Client: The target is an ester cyclase from Cyanophyceae.

Target sequence: MSIEQNKAIALRFANECWGTNPNWKKAWDELVSPDLVHYFCSWAEPICGIEANKEFEASLFQGFPDIQQTIKDVIAQEDKVMYRSTLKGTHTGMFMGLPPTGKVVTVNGSFNLLRISDGKIVEWWYEVNLLEVMKQMGVIAEPALK

Starting minibinder sequence: VTADEWEEQLKYVNKALVKFQLLFALINVKDQLARGKITEAEAERMMAEQRKLYLQKFKDEVKKIEAKVKRWKEENS

In silico complex, binder last:
Amino acid sequence: MSIEQNKAIALRFANECWGTNPNWKKAWDELVSPDLVHYFCSWAEPICGIEANKEFEASLFQGFPDIQQTIKDVIAQEDKVMYRSTLKGTHTGMFMGLPPTGKVVTVNGSFNLLRISDGKIVEWWYEVNLLEVMKQMGVIAEPALK
Amino acid sequence: VTADEWEEQLKYVNKALVKFQLLFALINVKDQLARGKITEAEAERMMAEQRKLYLQKFKDEVKKIEAKVKRWKEENS
Repeated sequence: MSIEQNKAIALRFANECWGTNPNWKKAWDELVSPDLVHYFCSWAEPICGIEANKEFEASLFQGFPDIQQTIKDVIAQEDKVMYRSTLKGTHTGMFMGLPPTGKVVTVNGSFNLLRISDGKIVEWWYEVNLLEVMKQMGVIAEPALK
Repeated sequence: VTADEWEEQLKYVNKALVKFQLLFALINVKDQLARGKITEAEAERMMAEQRKLYLQKFKDEVKKIEAKVKRWKEENS
């Protein structure tokens, strides 16, 4: 696969695999390996397999039905594509087992590194300041300093 | 929030996240079984291993949270 073809796959993933696309699950089936390995933030264990990852993404869309992603930078080399994006959504549903808070969450920098093999996404590294997200949701607040 | 309230917030979030992580691990095992990559016996063993792993992870994270809050209390007493 060319760098241009890999970049196109990554952009389709970033744009079509979202809950605002009514066919987002089908887009996952087209773009993502059944054996995907997804390294999410600081979690010690990856989220393995396309079905587990669809469920993880479904929980995001349940928690933030209005979530919007805006792609900012895209860099591709060899079998990898990295993109930076911004996210904005309102916490109106259950998310990661956490009841809705009604808070607006804005992420000004999330980073995705995709490894693409035979036209399918096979590995996904994702980074966001998850502690900041939890603070914006209002579920964590540190004690005041004296 | 008080230090005790902060500890309870961290434990609550940790419990929710660990349960969520276990769910995804179990979904993956069930998908491998449905795709014929493993047997029912292998799937049962793998799920038991995942439950054990995440129970230990839960216990370890609770201890880390308790130590974090204790250090904060000592530094801000």

Consultant: All structures and binding effects discussed here are computed predictions, with nothing measured in a laboratory.

Client: What does N28G do to the binder in the first round?

Consultant: It ranks lower than the start, which remains the baseline. Asn28, in the binder's first helix, rests against target Cys48. Glycine removes that side chain and tends to loosen helices, either of which may explain why no reliable complex is predicted.

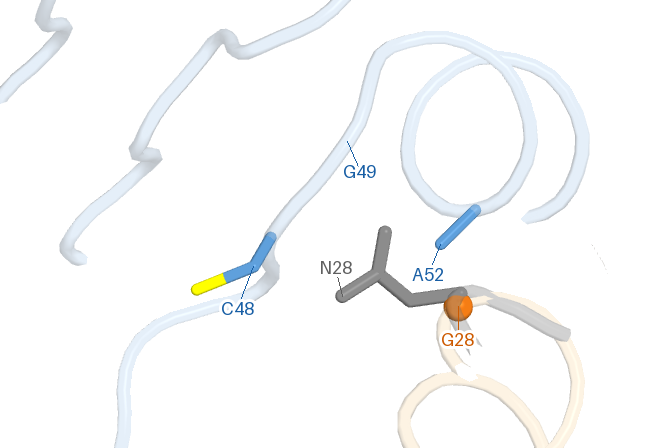
N28G near target Cys48, Gly49 and Ala52, with the old side chain gray, the new residue orange and the target's residues blue. These views use one predicted model apiece and draw its polar contacts as dashes; the description keeps to bonds found in a majority of the models.

Client: And F24W, in the same helix?

Consultant: The predicted effect is negative. Binder Phe24 sits among target Ile47, Ala52, Glu55 and Phe56. With tryptophan the binder's placement becomes uncertain, suggesting that the double ring is too bulky for this site.

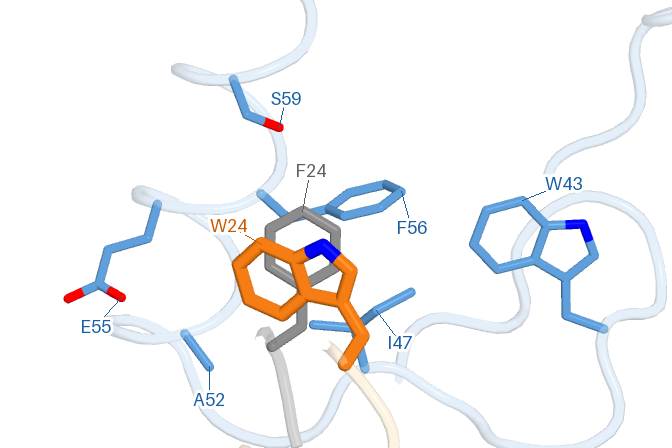
F24W amid target Ile47, Ala52, Glu55 and Phe56.

Client: How does K57Y fare?

Consultant: It scores above the start and becomes the baseline. Lys57, in the binder's second helix, only grazes target Ala44, whereas tyrosine lies against it, plausibly because a flat ring covers a methyl group well. Elsewhere, binder Phe20 gains target Trp43, while binder Phe24 and Ile27 lose target Ile47 and Glu51, respectively.

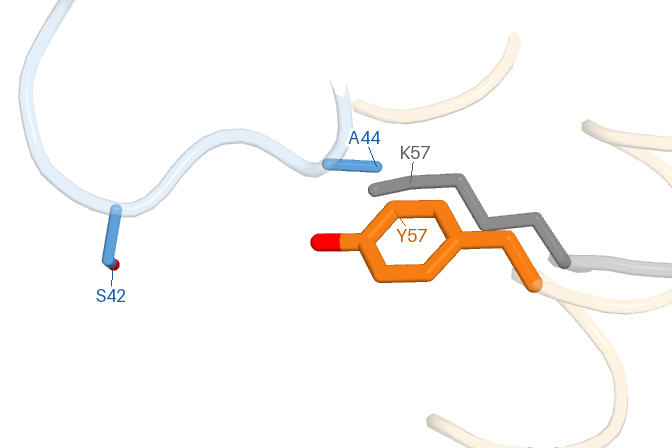
K57Y beside target Ser42 and Ala44.

Client: What about Y57R at that position?

Consultant: Predicted affinity decreases, so tyrosine stays. Arginine gives up target Ala44 to lean on Glu45 and form a salt bridge with it. The ring's fit seems worth more here than a charge pair.

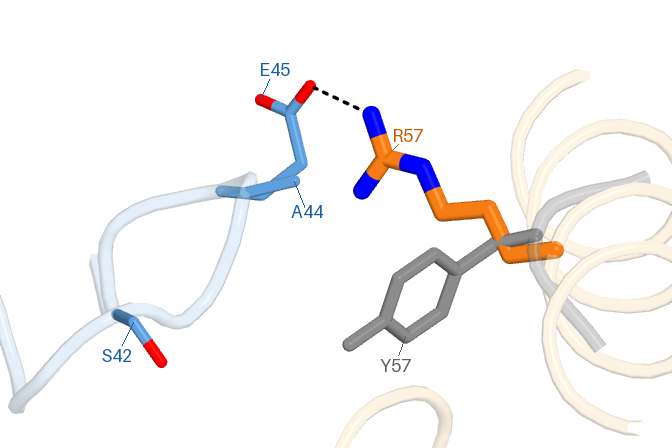
Y57R with target Ser42, Ala44 and Glu45.

Client: What happens with N76R?

Consultant: It ranks far lower than the baseline. Asn76, near the end of the binder's second helix, has no consistent contact with the target, yet the arginine variant has no dependable binding mode. The contacts do not explain this.

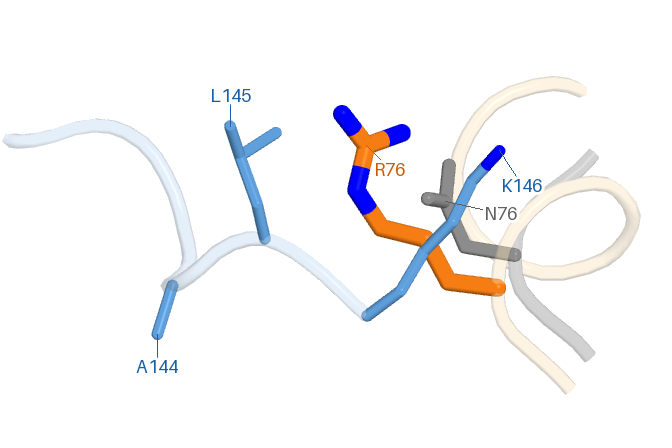
N76R overlaid on the baseline's pose, near target Ala144, Leu145 and Lys146.

Client: And the opposite charge, N76D?

Consultant: The predicted effect is strongly negative too. Again there is no stable contact to lose, and the binder cannot be placed reliably. Since both charges fare badly, the sign alone is unlikely to be the cause.

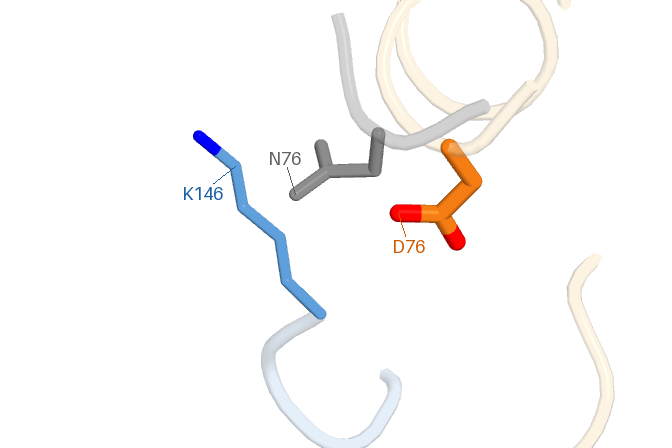
N76D overlaid on the baseline's pose, near target Lys146.

Client: What does the round with Q50K show?

Consultant: This substitution is predicted to strengthen binding, and it joins K57Y in the baseline. Gln50, in the binder's second helix, makes no lasting contact, but lysine lies along target Glu45 and forms a salt bridge with it. Binder Tyr54 also gains a hydrogen bond to Glu45, so the benefit probably comes from engaging that carboxylate more fully.

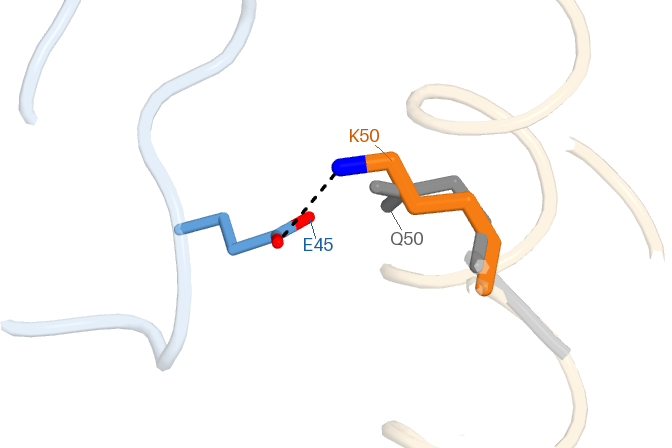
Q50K beside target Glu45.

Client: How about V1M, in the loop that begins the binder?

Consultant: It scores far below the baseline. Valine touches target Ala141, and methionine reaches Pro143 as well. However, binder Phe20 loses target Ser59 and binder Asp31 loses target Glu51, so the longer side chain may shift the binder at a cost to distant contacts.

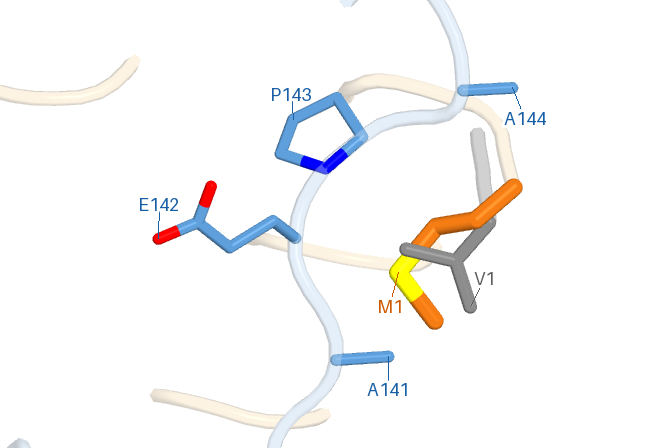
V1M alongside target Ala141, Glu142, Pro143 and Ala144.

Client: What is the effect of K50R?

Consultant: It is predicted to weaken binding, so lysine is kept. Arginine preserves the salt bridge to target Glu45 but not the close packing. Binder Asn28 gains a hydrogen bond to the backbone of target Pro46, while binder Ile27, Asp31 and Tyr57 lose target Glu55, Glu51 and Ala44, respectively. Shape appears to matter along with charge.

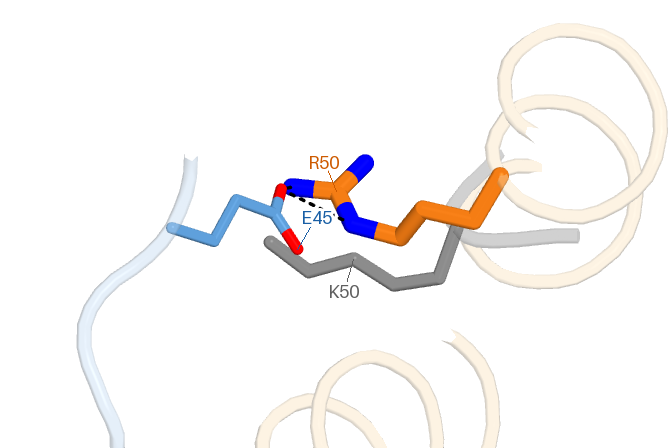
K50R beside target Glu45.

Client: Where does N76E rank?

Consultant: Far lower than the baseline. Binder Asn76 now brushes target Leu145 and Lys146. Glutamate could in principle pair with that lysine, but no convincing complex emerges, and such faint contacts do not say why.

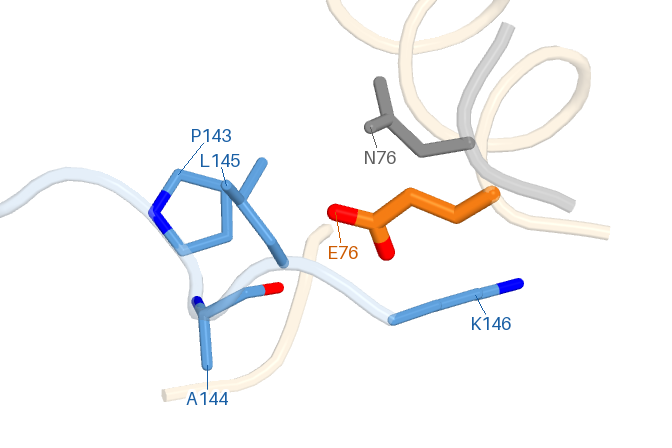
N76E overlaid on the baseline's pose, near target Pro143, Ala144, Leu145 and Lys146.

Client: And Q21F, in the first helix?

Consultant: Predicted affinity decreases sharply. Binder Gln21 rests on target Trp43 and hydrogen-bonds to the backbone of Ala44. Phenylalanine cannot make that bond and needs more room, which may be why the variant's position on the target is uncertain.

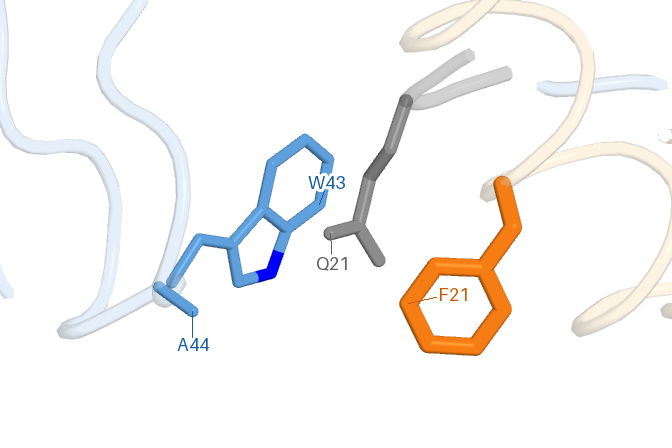
Q21F next to target Trp43 and Ala44.

Client: What comes of V13F?

Consultant: It scores below the baseline. Val13, in the binder's first helix, nestles among target Met134, Val139 and Ile140. Phenylalanine loses Val139, and binder Leu17 trades target Met134 for Trp43. This hydrophobic patch seems to suit a compact side chain.

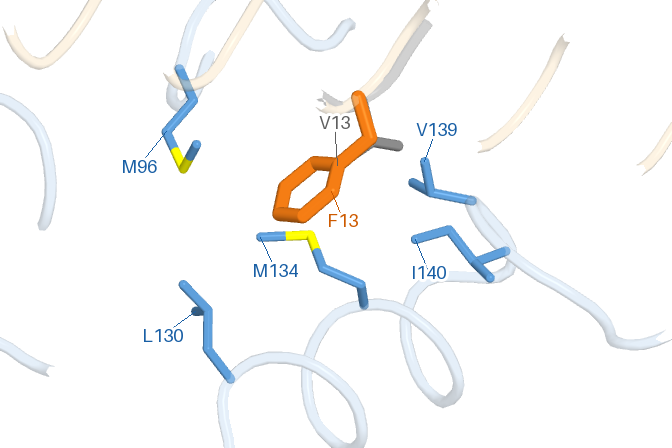
V13F among target Met96, Leu130, Met134, Val139 and Ile140.

Client: How does D31S compare?

Consultant: It ranks about level, and the baseline keeps aspartate. Asp31, in the binder's first helix, lies against target Glu51, which serine hardly reaches, and binder Val1 picks up target Glu142. Relief from like-charge repulsion may offset the lost packing.

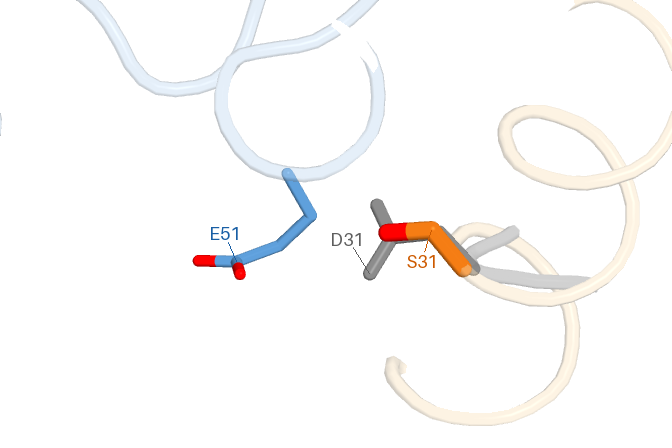
D31S beside target Glu51.

Client: What about W6L?

Consultant: It is predicted to weaken binding greatly. Trp6, early in the binder's first helix, covers target Glu142 and Pro143, and with leucine no trustworthy arrangement is found. Aromatic rings stack well on proline, and leucine probably cannot replace that broad face.

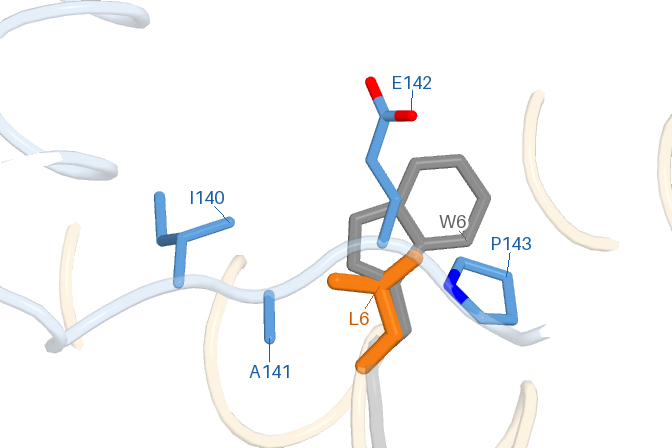
W6L overlaid on the baseline's pose, by target Ile140, Ala141, Glu142 and Pro143.

Client: What does N76Y do?

Consultant: The predicted effect is neutral, so asparagine stays. Tyrosine settles against target Leu145, which asparagine only skims, without evident benefit. This position may tolerate uncharged side chains better than charged ones, though the contacts offer no mechanism.

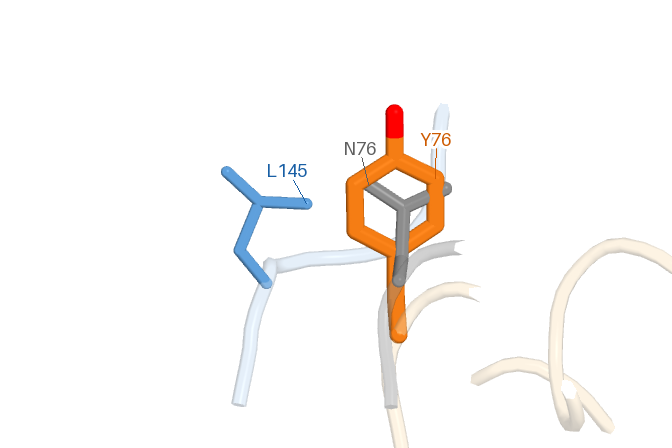
N76Y next to target Leu145.

Client: What is the outcome of A16D?

Consultant: It scores far below the baseline. Ala16, in the binder's first helix, sits against target Leu98. Aspartate leaves the binding mode unresolved, probably because burying a charge against a hydrophobic side chain is costly.

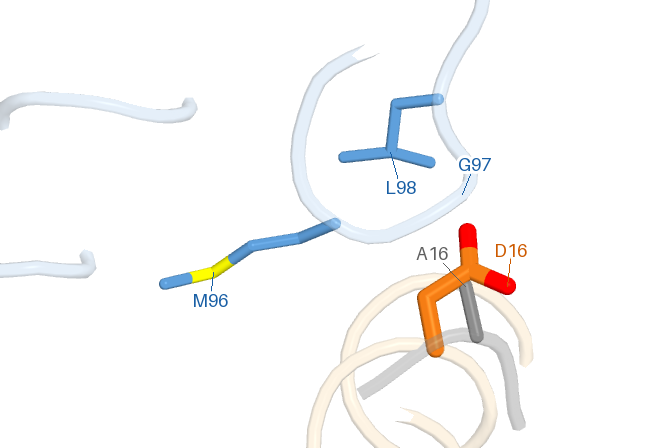
A16D overlaid on the baseline's pose, near target Met96, Gly97 and Leu98.

Client: How does the round with F24L go?

Consultant: Predicted affinity increases greatly, and the substitution enters the baseline. By this stage binder Phe24 packs against only target Glu55 and Phe56. Leucine holds both and recovers Ile47 and Ala52, while binder Ile27 regains target Glu51. Taken with the tryptophan result, this suggests that a smaller, branched side chain lets the helix seat more snugly.

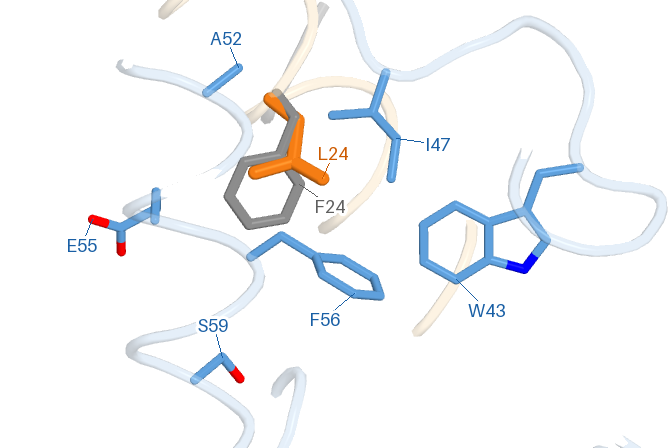
F24L amid target Ile47, Ala52, Glu55 and Phe56.

Client: And L10F?

Consultant: It ranks far lower and is not kept. Leu10, in the binder's first helix, meets target Ile140, as does phenylalanine, while binder Tyr54 loses target Ala44. The ring may nudge the binder out of position, but the contacts hardly explain so large a drop.

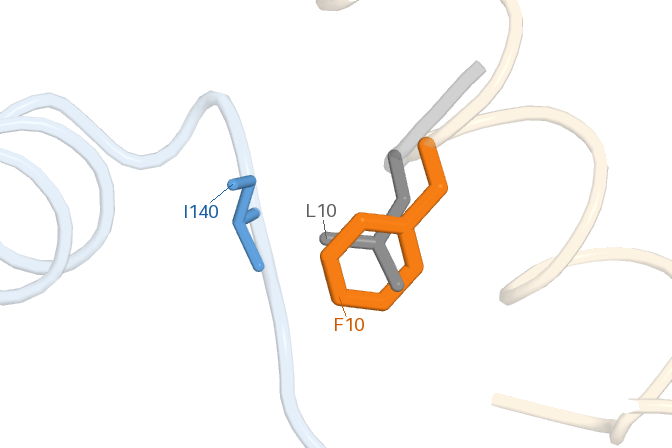
L10F beside target Ile140.

Client: Which design ranks highest overall?

Consultant: F24L+Q50K+K57Y, which scores far above the start and has a confidently predicted interface.

Its sequence: VTADEWEEQLKYVNKALVKFQLLLALINVKDQLARGKITEAEAERMMAEKRKLYLQYFKDEVKKIEAKVKRWKEENS

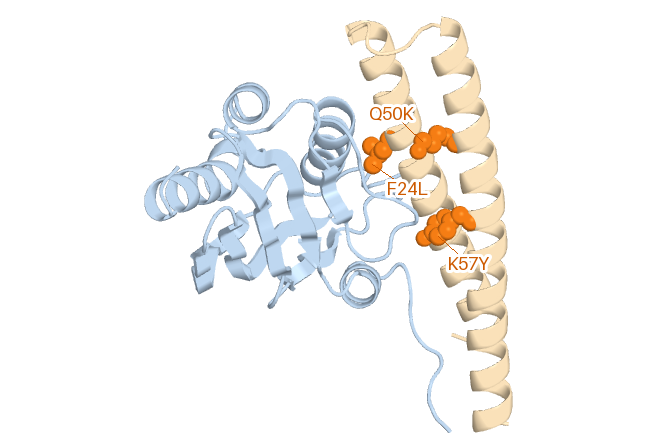
The whole complex, with the target pale blue, the binder pale orange and the side chains of F24L+Q50K+K57Y as orange spheres.

Client: What does this target want from a binder?

Consultant: The predictions favor a first helix with hydrophobic side chains sized to fit: a broad aromatic at position 6 for target Pro143, binder Leu10 and Val13 around target Ile140, alanine at 16 against target Leu98, and leucine at 24 between target Ile47 and Phe56. Binder Leu17 and Phe20 fill out that face, though neither is varied. Polar Gln21 and Asn28 on the binder appear worth keeping, the former probably for its bond to the target backbone. On the second helix, the predictions favor lysine at 50 and tyrosine at 54 for target Glu45, and tyrosine at 57 over target Ala44.

They disfavor extra bulk at binder positions 1, 10, 13, 21 and 24, trimming Trp6 or Asn28, arginine at 50 or 57, aspartate at 16, and a charge of either sign at 76.